A miniprotein binder for a fungal acyl carrier protein

The target is an acyl carrier protein from Agaricomycetes, a member of the family that holds growing acyl chains during fatty acid synthesis. Its site is a largely helical, nonpolar patch bordered by acidic residues, together with part of the N-terminal segment.

Target sequence: MTFARLALRSLSRPRPTFAVSKQTVCRMHRANYSTAPGLSQNDVQTRVLDVLKGFEKIDPLKLSTSASFVEDLGLDSLDAVEVVMAVEEEFSIEIPDAEADEIKTVQQAIDYIAKTPEAQ

Starting sequence of the 66-residue binder: GWEVYEYVDEENGVRVYIYARDNELPLVFESEDESFAVIFRVVKRIRRAFRKLGYRIVGLERLENQ

All structures and changes in binding described here come from computation, not measurement. At the outset, the binder's helix and adjoining strands cover target L78, V81, V84 and M85. Each mutant is made from the current lead, initially this starting design, and compared with it.

In a word, the prediction for W2R/E6Y is worse, and by a wide margin. Binder W2, in a loop, has no lasting target contact, and E6, on the first strand, only grazes target L6. The mutant cannot be placed reliably on the target, a loss these sparse contacts do not explain.

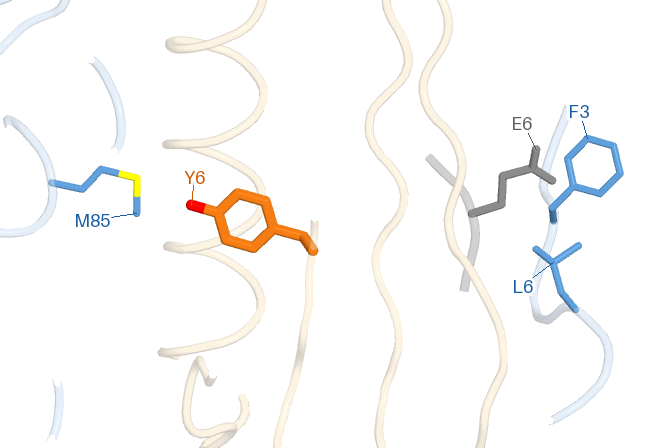
E6Y with target F3, L6 and M85, showing the old side chain in gray, the new in orange and target residues in blue. Throughout, dashed lines are the polar contacts of just the one model drawn; some don't hold up in repeat predictions, and the text doesn't count them.

If E3P/V4I is built into the first strand, the target is expected to find the binder a far looser partner. Both original residues brush target L8, and the mutant has no dependable binding geometry. Proline lacks a backbone NH and may disrupt the strand, although its effect is not isolated.

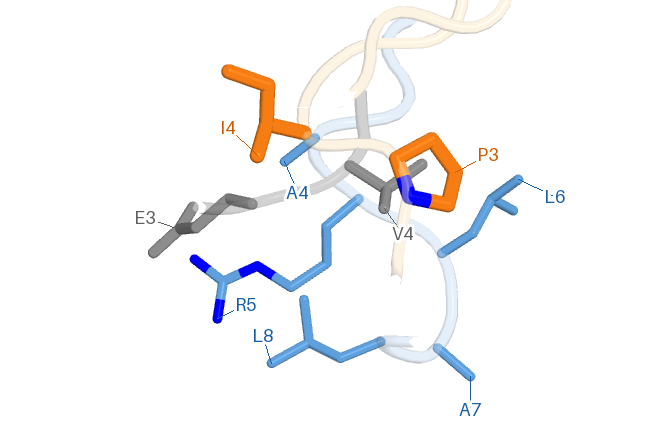
E3P and V4I with target L6, A7 and L8.

For E34N/E61R, the computed verdict is neutral for binding. Binder loop position 34 skims target S77 before and after, while position 61, on the fourth strand, stays marginal beside target L78. Elsewhere, binder E11 gains contact with target F3, and binder P26 leaves target F18. The starting design remains the current lead.

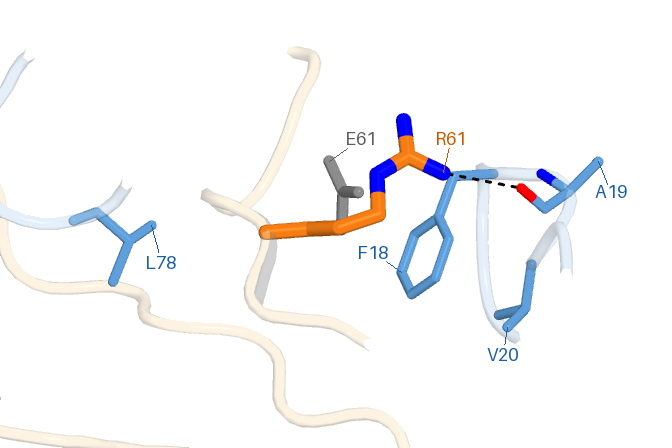
E61R with target F18, A19 and L78.

Summed up briefly, A37S/L60R is predicted to be much worse. Binder A37, on the helix, hardly reaches target D101, but L60, on the fourth strand, rests against target L78, V81 and E82. No credible complex emerges, plausibly because a charged group replaces a leucine on largely nonpolar surface.

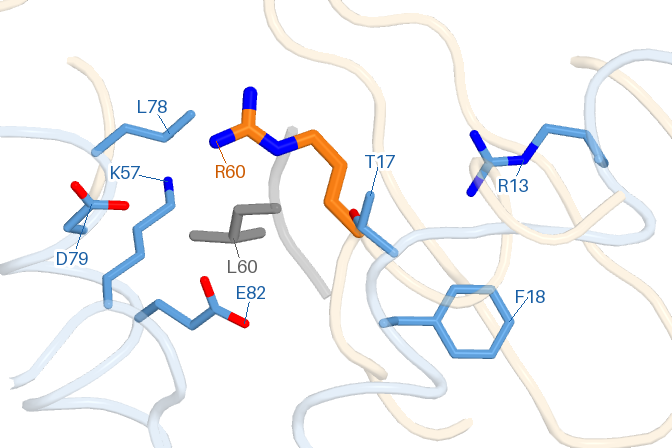
L60R with target L78, D79 and E82.

With F36M/R41Y in its helix, the binder becomes a far looser partner in the model, with no settled placement. Binder F36 originally spans target A80, V81, V84, A100 and D101, whereas R41 only approaches target D97. Flexible methionine may be a poor substitute for that broad ring, though the tyrosine could contribute.

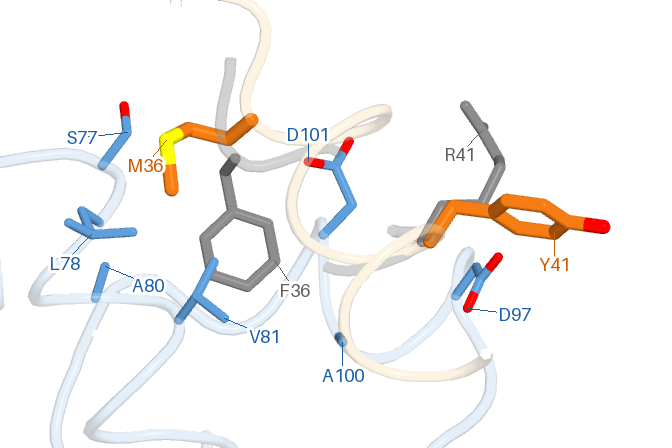
F36M and R41Y with target A80, V81, D97 and D101.

The verdict on S35Q/I39D is strongly destabilizing for predicted binding. Binder S35, in the loop before the helix, grazes target S77, and helical I39 lies against target S77, L78 and V81. The mutant yields no reliable complex, probably reflecting the cost of burying a carboxylate against nonpolar side chains.

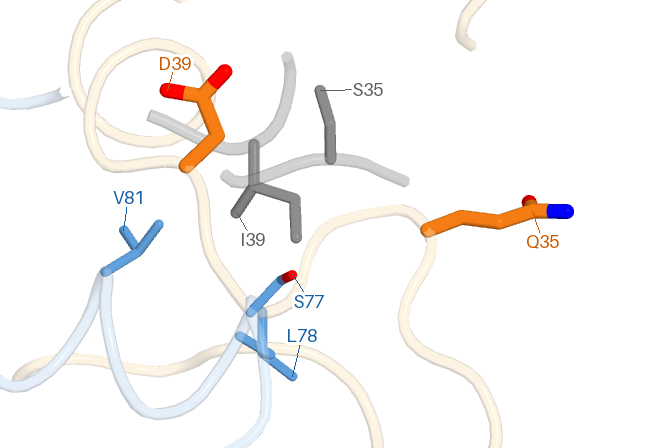
S35Q and I39D with target S77, L78 and V81.

One word for P26V/I39L is better, as predicted binding goes. On the binder's third strand, P26 contacts target F18, while V26 has no steady partner. The binder shifts, and its L39 keeps target S77 and L78 but gives up V81. Leucine preserves nonpolar character and generally suits a helix, but either replacement could supply the gain. This mutant becomes the current lead.

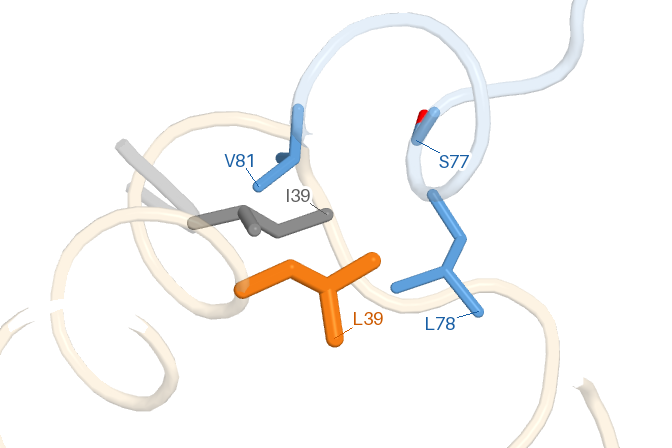
I39L with target S77, L78 and V81.

Introducing E3W/L60K is expected to give the target a much looser partner. Binder position 3 goes from no steady contact to brushing target S12. Binder K60 retains target E82 but loses L78 and V81, and the complex rearranges. Lost nonpolar packing seems to outweigh a new salt bridge from binder K44 to target E88.

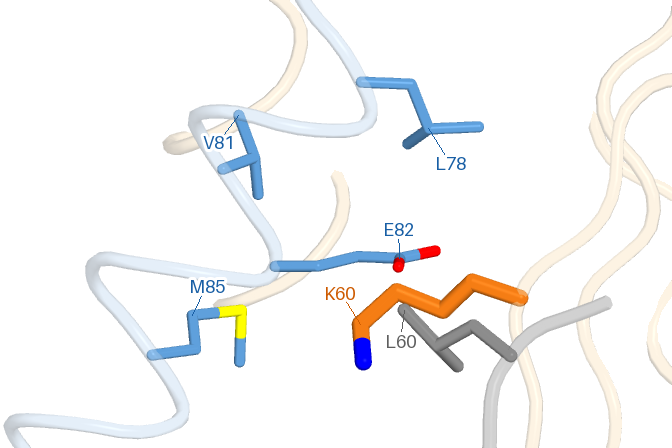
L60K with target L78, V81 and E82.

For E34N/A37L, the modelled verdict is stabilizing for binding. A glancing contact at binder position 34 becomes a backbone hydrogen bond to target S77, and L37 lies against target D97 and D101, where alanine scarcely reached D101. The binder shifts, and its R41 forms a salt bridge with target D97. The larger leucine may fill space at the rim. The earlier neutral mutant containing E34N hints at this, but its background and companion replacement differ. Both replacements join the current lead.

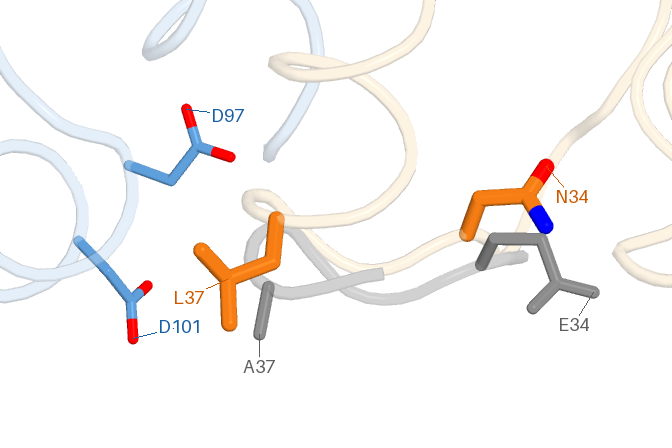
E34N and A37L with target D97 and D101.

In a word, D9T/L60F is computed to be worse. Binder position 9, on the first strand, has no steady contact in either form. F60 keeps target E82 but trades L78 and V81 for M85, suggesting that the ring fits poorly where leucine sat. As the binder moves, its R47 and R51 replace R56 in pairing with target E89, and its R47 replaces I57 against target M85.

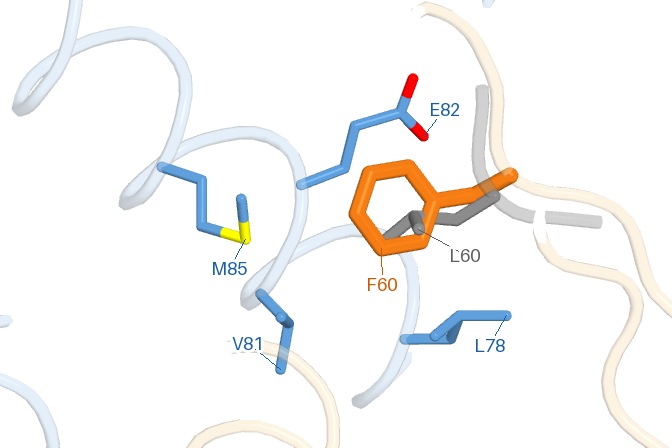
L60F with target L78, V81, E82 and M85.

If V4T/A49S is introduced, the target is predicted to find an essentially unchanged partner. Binder T4 lies against target L11 just as the similarly shaped valine does, and helical position 49 loses only a faint contact with target L6. The current lead stands.

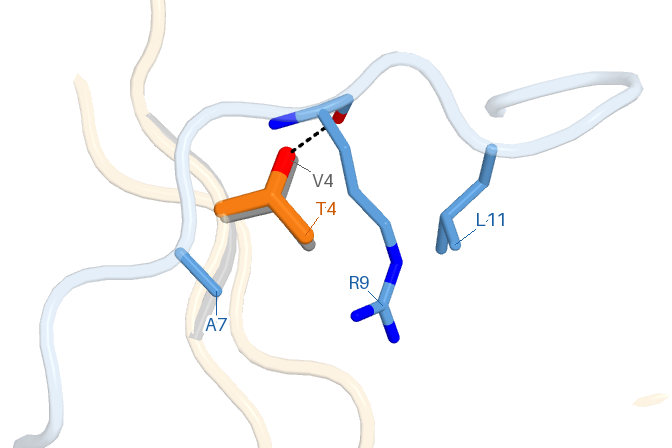
V4T with target A7, R9 and L11.

The verdict on V8I/K52N is neutral for computed binding. Binder position 8, on the first strand, exchanges a slight contact with target F3 for one with R5. Helical position 52 engages the target in neither form, so little changes at the interface.

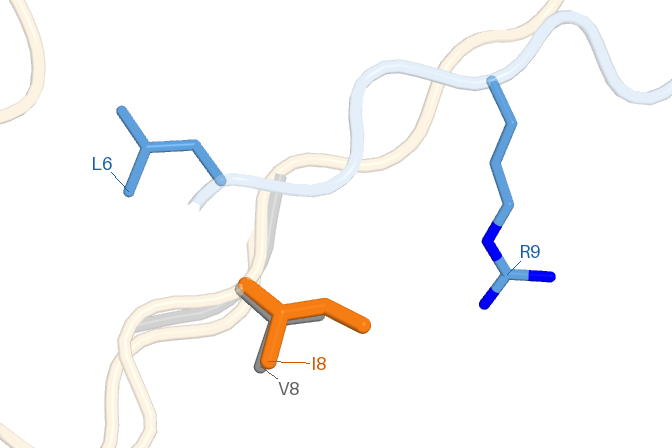
V8I with target L6 and R9.

Y7H/E10P can be summed up as neutral in the prediction. On the first strand, binder H7 preserves tyrosine's contact with target L6 and adds a hydrogen bond to the backbone of target A7. Loop position 10 loses its light touch on target F3, and binder E24 pairs with target K22. The added polar contacts bring no evident net benefit and are not carried forward.

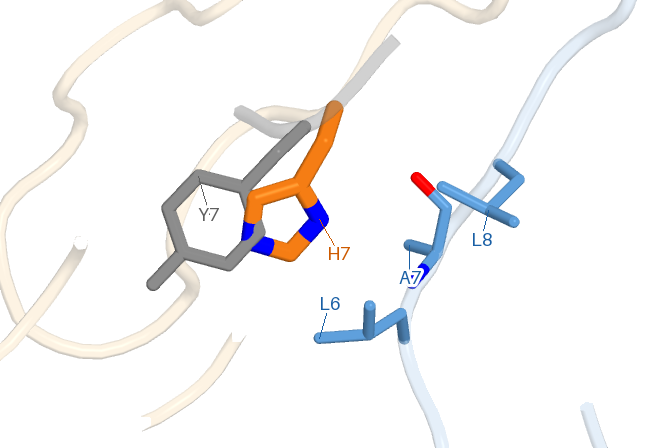
Y7H with target L6, A7 and L8.

With V4I/A49K, the binder is expected to remain much the same partner. Binder I4 only skims target R9, L11 and P14, where valine sat against L11, while K49 makes fuller contact with target L6 than alanine does. Neither is kept. Tolerance of V4I here points toward proline as the trouble in E3P/V4I, though the backgrounds differ.

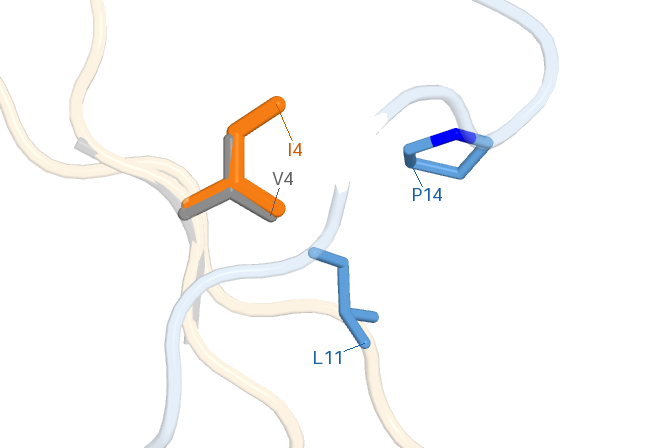
V4I with target L11 and P14.

For R41V/R51K, the predicted verdict is neutral for binding. The binder shifts, and its helix loses the salt bridges from R41 to target D97 and from R51 to target E94. Such pairs may contribute little because water competes for both charges. The current lead keeps its arginines.

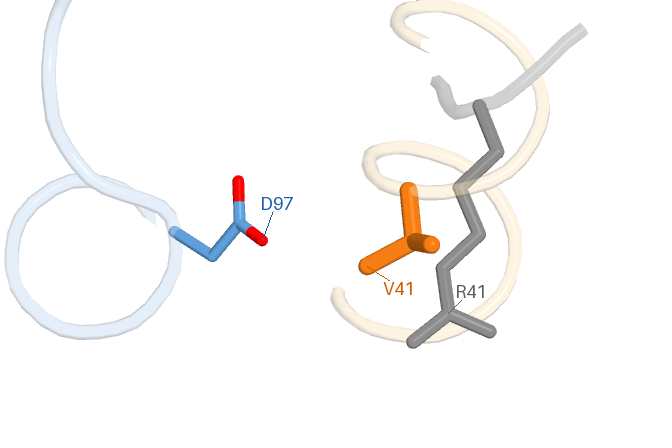
R41V with target D97.

Put briefly, F29S/I46L is modelled as far worse. Binder F29, on the third strand, covers target L78, while helical I46 has no lasting target contact. No trustworthy complex results. Serine probably leaves a nonpolar gap, although either replacement might also disturb the binder's fold.

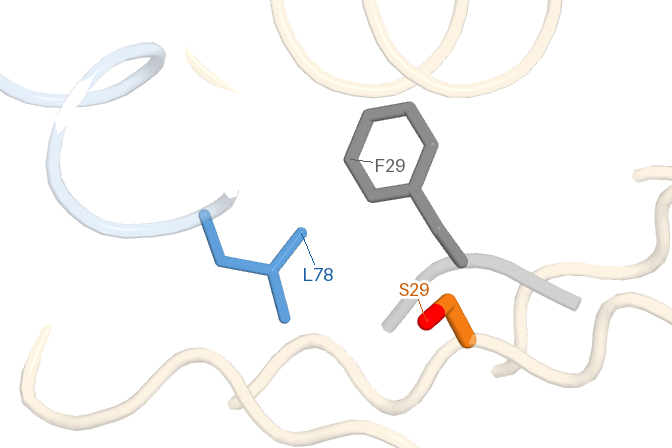
F29S with target L78.

The best design carries P26V/E34N/A37L/I39L. It is predicted to bind far better than the start, with a confidently modelled interface.

Final sequence: GWEVYEYVDEENGVRVYIYARDNELVLVFESEDNSFLVLFRVVKRIRRAFRKLGYRIVGLERLENQ

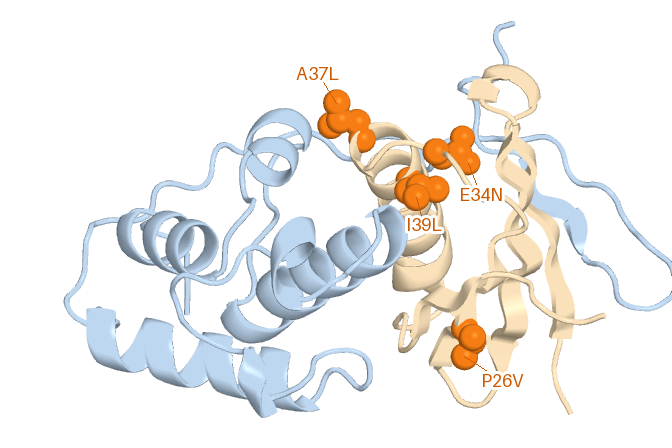
The final complex, with the target in pale blue, the binder in pale orange and side chains that differ from the start as orange spheres.

The predictions favor a binder that covers target L78, V81, V84 and M85 with well-fitted nonpolar side chains. That means phenylalanine at binder positions 29 and 36, an aliphatic residue at 39 and leucine at 60, supported by F40, V43 and I57, which are never varied. They also favor the pairs V26 with L39 and N34 with L37. Because all replacements come in pairs, individual preferences remain inferences.

Around this core, binder K44, R47, R56 and R62 meet target D97, E88, E89 and D76, respectively. Their necessity is untested, and the salt bridges from binder R41 and R51 appear dispensable. Adjusting contacts with the target's N-terminal segment brings no predicted gain. The predictions argue against charge at binder positions 39 and 60, an aromatic ring at 60, loss of the rings at 29 and 36, and probably proline within the first strand.